Substitutions in an antibody Fv designed against a Bacillus aquiflavi regulator

The target was a helix-turn-helix transcriptional regulator from Bacillus aquiflavi, possibly a single domain of it.

Target sequence: MRAWMKKIRINKSLTQEDIAEQCKISRSYYTHIENGTKTPTVPVAKRIANFFDCEWTIFFENERSLEGRNKKNTQKVV

Starting Fv, with heavy (HC) and light (LC) chains each numbered sequentially: VH: EVQLVESGGGLVQPGGSLRLSCAASGFSINSNLIHWVRQAPGKGLEWVAVIIPKYGFTAYADSVKGRFTISADTSKNTAYLQMNSLRAEDTAVYYCARYNPKGPSGLDYWGQGTLVTVSS VL: DIQMTQSPSSLSASVGDRVTITCRASQDIENELAWYQQKPGKAPKLLIYSASSLQSGVPSRFSGSGSGTDFTLTISSLQPEDFATYYCQQLYPFPFTFGQGTKVEIK

Folding the sequences together gives this model.
């Protein structure tokens, strides 16, 4: 889940539909991006980032980075 | 001023391992995407992997998933490609390249390449 | 993954010819298409980004057009230094796939 997206959206008093319309994507696709179940394509990332006034590469932050930014997973990596 | 230099290529047996380095200068890798692109002898370009060092995001081509690992050390301004379980089809020149998220939507700077040969 | 198909695979042309190379994406990639030039023994060089934007330092005889699935690289008057292999690349989703290349040879 990209909680930072929800926080910005609520602070702007906007619905998911409102942002999806501004970014020229479906509400369903926006919802999946906000929930973290999909990663946007590059042009979609750029449109959302422009609306949110953030850097578009943030959409490619992995779950581990979002959840434990100051704490690393102990999962063994091969 | 912007420069990428690959190193670590060489001859390795099938099943072996090799680590490539991509040393960057003139820009911070933390603020950029670093890609690896390979080219088998006489063949076209094949995208291999990307890292966004700022966020730890990585992605891989299906042909290398589970065998290759891209990483970065921002204190050394260097990206790495750890290649394990090497196969003959991994024989290629390996390039690293920059994608500047605030610049042209393309790989605007490339290194000279380093040759990896996988042969018994 | 998005498949990128270039046409032709190779062509022969004379200095001064107008050269057109096409690239087709297997799905809509909007304008996220780059073109590269590669000479033997050298790294690729970015020519065109965002389908039609000319990279700094690239001669104006190079131009790009198209959007969606069909894209074109045009060299308006081929020069001796333009004999090379040309690649398209989509930068829409990862993996950022390349076309198979188009070799431009002297006639």

Every structure and every effect on binding described here came from computation, not experiment.

Round 1 made the substitution HC Tyr55Arg in CDR-H2, where the tyrosine had packed against the target's Thr57, Ile58 and Glu61. Predicted affinity improved greatly, and the variant replaced the starting design as the reference. The arginine kept that packing while adding a salt bridge to the target's Glu55 and a hydrogen bond to its Thr57. A long side chain with a positive tip probably suited this acidic patch because it could both lie along the surface and pair with a carboxylate.

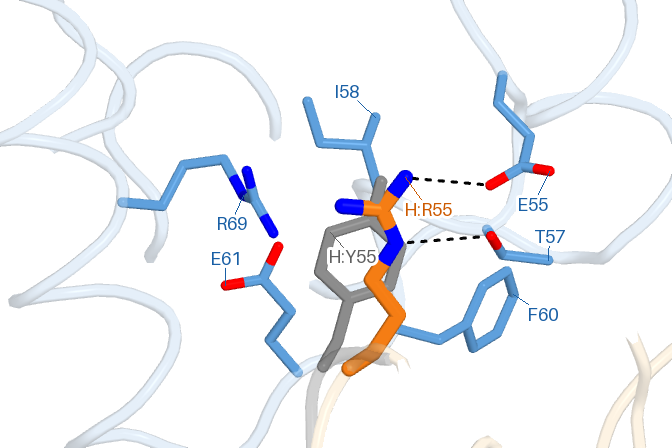
HC Tyr55Arg among target Glu55, Thr57, Ile58, Phe60 and Glu61, with the old side chain gray, the new one orange and target residues blue. Dashes in these pictures mark polar contacts in a single prediction; the discussion ignores those that don't recur across predictions.

Round 2 combined HC Gly56Lys and HC Phe57Ser in CDR-H2. The glycine had grazed the target's Asn62, and the phenylalanine had packed on its Phe60 and Glu61. The complex was predicted to form about as readily as before, so the reference stayed. In a shifted pose, the lysine only brushed target Asn62 and Glu63, while the serine hydrogen-bonded to the backbone of Phe60, Asn62 and Glu63. HC Thr58 gained a backbone hydrogen bond to target Glu63 and HC Lys65 a salt bridge to Glu67, but HC Asp62 came near that same acid and HC Lys54 lost its salt bridge to Glu55. Gains and losses apparently cancelled.

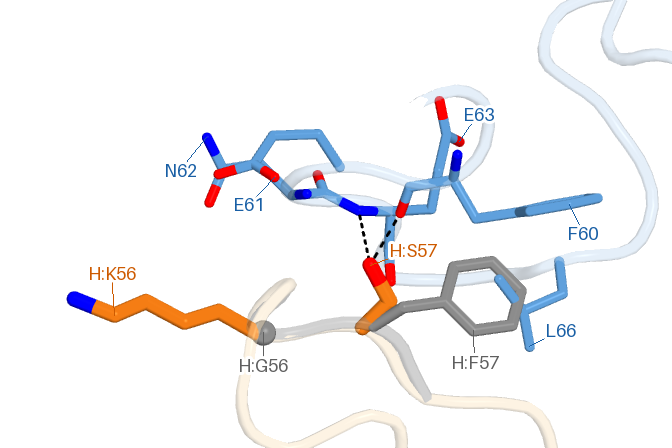
HC Gly56Lys and HC Phe57Ser near target Phe60, Glu61, Asn62 and Glu63, with the old binder laid onto the new pose.

Round 3 paired HC Phe57Tyr with HC Pro101Val. The phenylalanine had rested on target Phe60 and Glu61, while the proline, in CDR-H3, had packed on Trp56 and Thr57 and made a backbone hydrogen bond to Trp56. The target was predicted to find this variant a tighter partner, and it became the reference. Both new residues preserved their predecessors' contacts, and the valine also reached target Glu55. Removing proline's backbone constraint may have helped the loop settle against the helix, although this round could not separate the two substitutions.

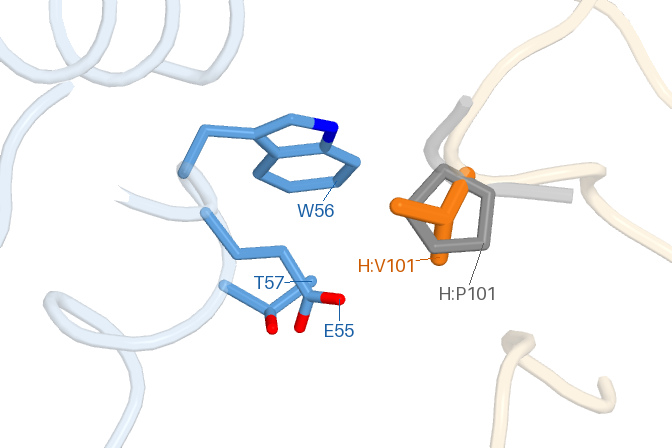
HC Pro101Val beside target Glu55, Trp56 and Thr57.

Round 4 introduced HC Tyr57Ile and LC Tyr92Thr. The HC tyrosine had packed on target Phe60 and Glu61. The LC tyrosine, in CDR-L3, had covered target Thr41 and Pro43 and shared a backbone-to-backbone hydrogen bond with Val42. The target was predicted to be held more weakly, and neither substitution was kept. The pose moved, and the isoleucine retained the same partners, but the threonine no longer packed on target Thr41. Trading broad rings for smaller branched side chains may have thinned the packing, with either site possibly responsible.

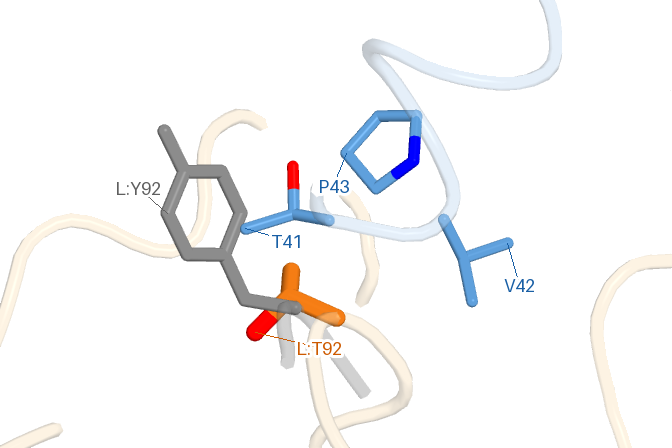
LC Tyr92Thr beside target Thr41, Val42 and Pro43.

Round 5 tested HC Leu107Phe, at a CDR-H3 position that had made no consistent contact with the target. The variant was predicted to bind about as strongly as the reference and was set aside. The phenylalanine did not engage the target either, although HC Arg55 picked up packing on target Glu61. Extra hydrophobic bulk presumably offered little where it had nothing on the target to cover.

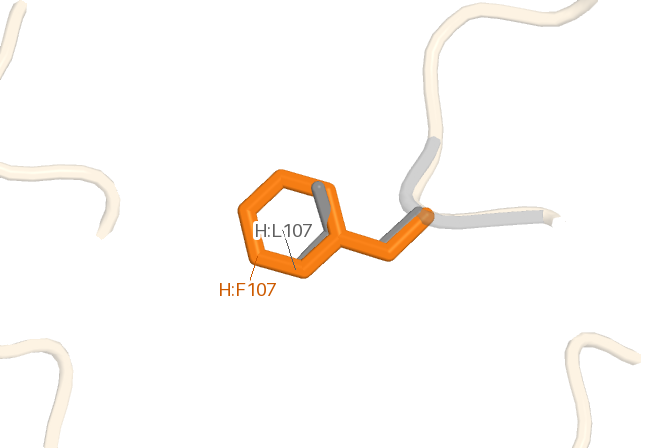
HC Leu107Phe, with the old binder laid onto the new pose and no target residue near enough to draw.

Round 6 made HC Arg55Gly, removing the side chain that had formed a salt bridge with target Glu55, hydrogen-bonded to Thr57 and packed on Thr57 and Ile58. The modelled complex was far less stable, and the arginine stayed. The glycine merely skimmed target Glu61, Asn62 and Ser65, the pose shifted, and HC Tyr57 lost its packing on Glu61. Together with round 1, this suggested that the position needed both reach and charge: tyrosine had supplied packing, arginine packing and polar bonds, and glycine neither.

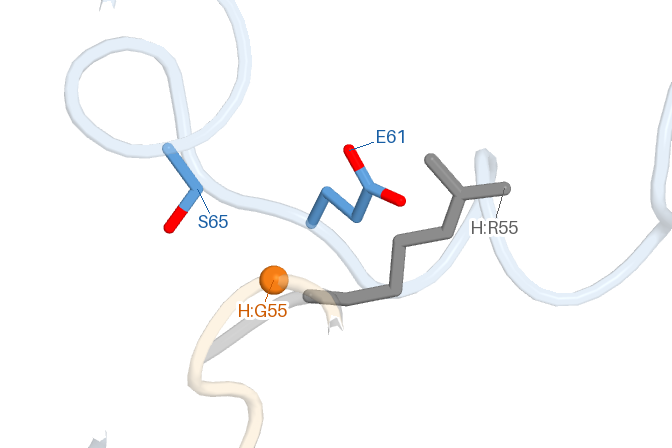
HC Arg55Gly near target Glu61 and Ser65, with the old binder laid onto the new pose.

Round 7 combined LC Leu91Met and LC Phe94Tyr in CDR-L3. The leucine had lightly touched target Val42 and Pro43, and the phenylalanine had packed on Phe60. Predicted affinity was sharply reduced, and the pair was dropped. No reliable binding pose emerged, so new contacts could not be assigned. A hydroxyl might have been poorly accommodated beside target Phe60, or the methionine might have disturbed the loop.

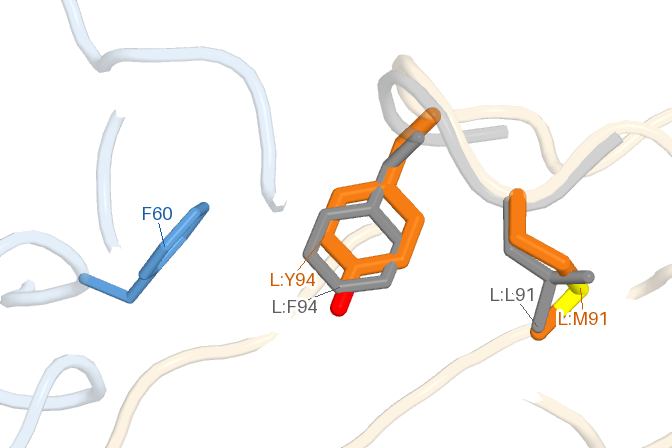
LC Leu91Met and LC Phe94Tyr with target Phe60, the variant laid onto the earlier design's pose.

Round 8 made LC Phe94Asp alone, again replacing the ring that lay against target Phe60. The complex was predicted to form far less readily, and the reference was unchanged. Once more the binder could not be placed with confidence. Aspartate removed an aromatic surface and brought a charge, which is costly to bury, to a hydrophobic contact. A need for a nonpolar side chain here would fit both this round and the previous one.

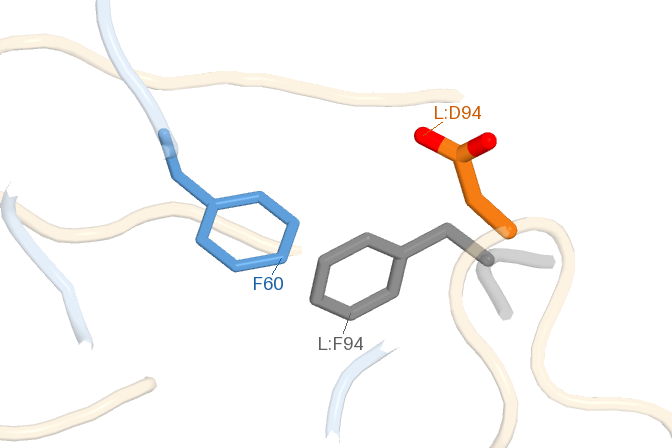
LC Phe94Asp with target Phe60, the variant laid onto the earlier design's pose.

Round 9 tested HC Val101Phe. The valine had packed on target Glu55, Trp56 and Thr57, with a backbone hydrogen bond to Trp56. The target was predicted to find the variant an essentially unchanged partner, so valine was retained. The phenylalanine kept the hydrogen bond and the packing on Glu55 and Thr57, but no longer packed on Trp56, and HC Lys54 lost its salt bridge to target Glu55. The site appeared to have room for a ring without rewarding it.

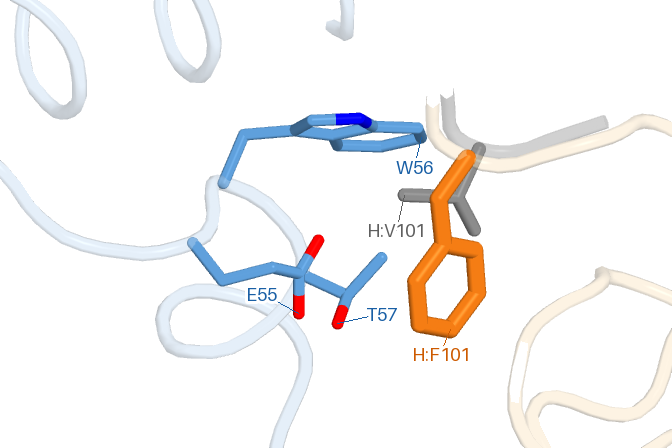
HC Val101Phe beside target Glu55, Trp56 and Thr57.

Round 10 made LC Leu91Pro, where the leucine had only grazed target Val42 and Pro43. The target was predicted to be held much more weakly, and the substitution was rejected. The proline brushed Val42 alone, and the pose shifted. So small a change in contact did not explain the loss. The leucine may instead have supported the shape of CDR-L3, including the neighbouring LC Tyr92, a role that could also have been disrupted by methionine in round 7.

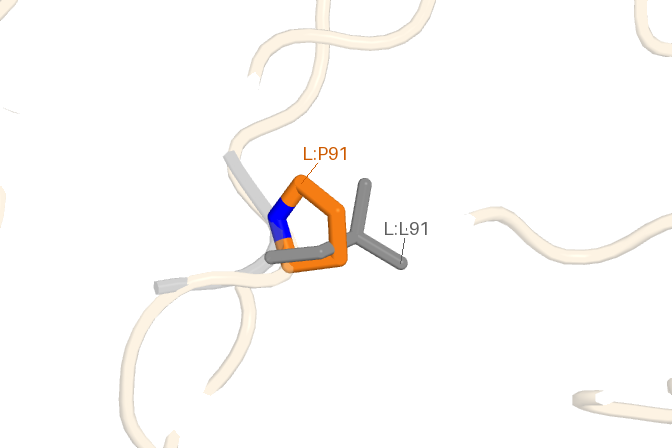
LC Leu91Pro, with the old binder laid onto the new pose and no target residue near enough to draw.

Round 11 made LC Pro93Gln in the same loop, where the proline had been in marginal contact with target Thr41. The variant was predicted to bind more strongly than the reference and took its place. The glutamine's contact with Thr41 was just as marginal, so the contacts did not account for the gain. A less constrained backbone between LC Tyr92 and LC Phe94 was one possible explanation.

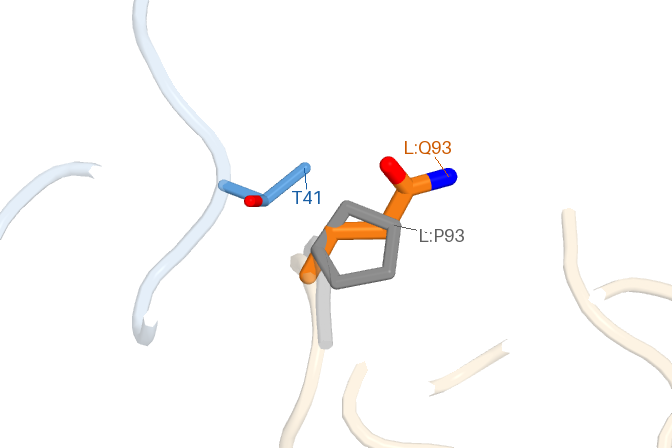
LC Pro93Gln beside target Thr41.

Round 12 made HC Tyr57Phe, returning the starting residue to the site that packed on target Phe60 and Glu61. The modelled complex was about as stable as before, and tyrosine remained in the reference. The phenylalanine packed on the same residues, so the hydroxyl appeared dispensable. This pointed to HC Pro101Val as the likelier source of the gain in round 3.

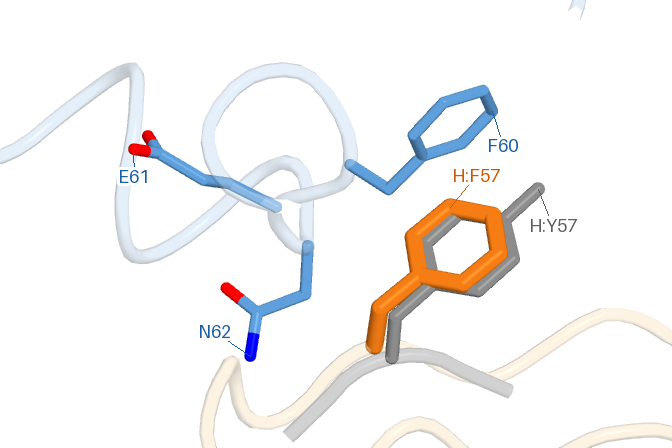
HC Tyr57Phe beside target Phe60, Glu61 and Asn62.

Round 13 paired HC Ile52Trp with LC Tyr92Val. The isoleucine, in CDR-H2, had packed on target Thr57 and Phe60, while the tyrosine had packed on Thr41 and Pro43 and bonded backbone to backbone with Val42. Predicted affinity fell steeply, and both substitutions were discarded. The valine kept the tyrosine's partners, but the tryptophan lost target Phe60. HC Leu33 also came off target Trp56 and HC Val101 off Glu55, although HC Arg55 gained a salt bridge to Glu61. The bulky indole may have crowded the interface, but the smaller side chain at LC 92 could have contributed too.

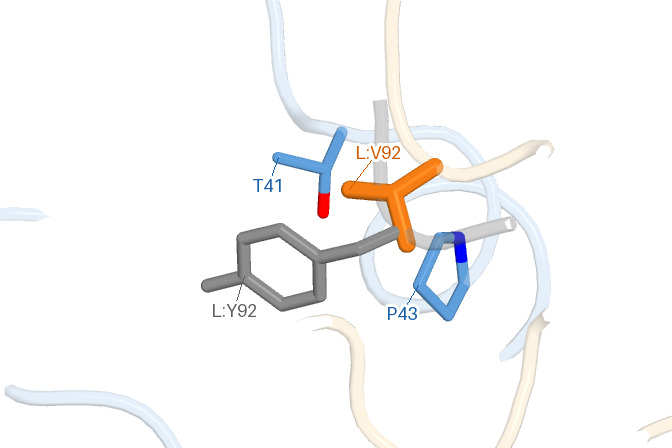
LC Tyr92Val beside target Thr41 and Pro43.

Round 14 combined HC Lys54His and HC Gly56Arg in CDR-H2. The lysine had formed a salt bridge with target Glu55, and the glycine a backbone hydrogen bond to Asn62. The complex was predicted to form about as readily, leaving the reference in place. The histidine hydrogen-bonded to target Glu55 and Thr57. The arginine lost the bond to Asn62 and sat near the like-charged target Arg64, while HC Thr58 made a backbone hydrogen bond to Asn62 instead. The replacement bonds seemed to offset the losses and any repulsion.

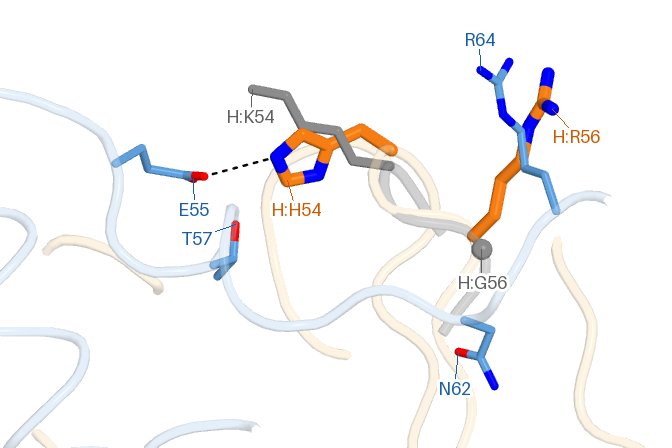
HC Lys54His and HC Gly56Arg among target Glu55, Thr57, Asn62 and Arg64.

Round 15 tested HC Val101Thr, changing the residue that packed on target Glu55, Trp56 and Thr57 and hydrogen-bonded through its backbone to Trp56. As modelled, the target found it much the same partner, and valine stayed. The threonine kept only the packing and hydrogen bond with Trp56. Since valine, phenylalanine and threonine fared alike, the extra contact with Glu55 was probably unimportant, and any advantage more likely lay in a backbone free of proline.

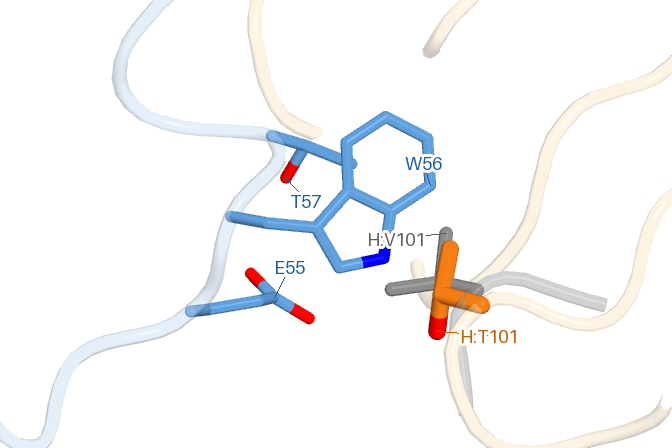
HC Val101Thr beside target Glu55, Trp56 and Thr57.

Round 16 combined LC Glu32Ser and LC Tyr92Phe. The glutamate, in CDR-L1, had packed on target Pro43, and the tyrosine had packed on Thr41 and Pro43 while hydrogen-bonding to the Val42 backbone. The target was predicted to be held about equally tightly, and the pair was not carried forward. The serine scarcely reached Pro43, whereas the phenylalanine preserved all the tyrosine's contacts. The ring and backbone at LC 92 thus seemed to matter more than its hydroxyl or the LC Glu32 side chain.

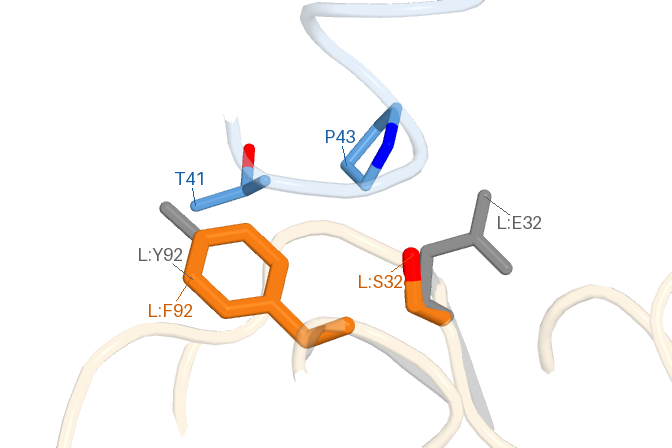
LC Glu32Ser and LC Tyr92Phe beside target Thr41 and Pro43.

The best design overall was the reference established in round 11, carrying HC Tyr55Arg, HC Phe57Tyr, HC Pro101Val and LC Pro93Gln. It had a confidently modelled interface and was predicted to bind far more strongly than the starting Fv.

Final sequence: VH: EVQLVESGGGLVQPGGSLRLSCAASGFSINSNLIHWVRQAPGKGLEWVAVIIPKRGYTAYADSVKGRFTISADTSKNTAYLQMNSLRAEDTAVYYCARYNVKGPSGLDYWGQGTLVTVSS VL: DIQMTQSPSSLSASVGDRVTITCRASQDIENELAWYQQKPGKAPKLLIYSASSLQSGVPSRFSGSGSGTDFTLTISSLQPEDFATYYCQQLYQFPFTFGQGTKVEIK

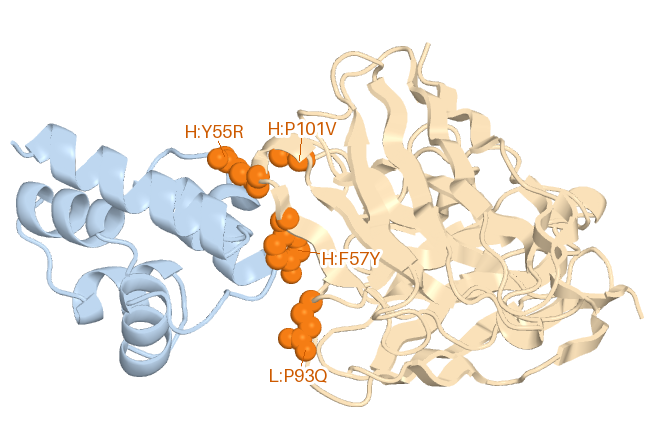
The whole final complex, with the target pale blue, the binder pale orange and the side chains that differ from the start as orange spheres.

The predictions favored a binder that met the target's acidic Glu55 with positive charge and its Phe60 with nonpolar packing. The clearest preference was for arginine at HC 55, which spanned target Glu55, Thr57 and Ile58. Around target Phe60, the favored set was isoleucine at HC 52, phenylalanine at LC 94 and either aromatic residue tried at HC 57, although serine there was tolerated in a paired variant with a shifted pose. Target Trp56 was met by HC Leu33, HC Tyr99 and the backbone of HC 101, where valine, threonine and phenylalanine served equally.

At target Thr41, Val42 and Pro43, the predictions favored an aromatic residue at LC 92, flanked by leucine at LC 91 and glutamine rather than proline at LC 93. LC Phe96 on target Val42, LC Glu30 paired with Arg47 and HC Tyr99 bonded to Lys46 were also present, but those positions were never varied. The predictions argued against glycine at HC 55, aspartate at LC 94 and proline at LC 91. With less certainty, because these came only in pairs, they also disfavored tryptophan at HC 52, isoleucine at HC 57, methionine at LC 91, tyrosine at LC 94 and small branched residues at LC 92.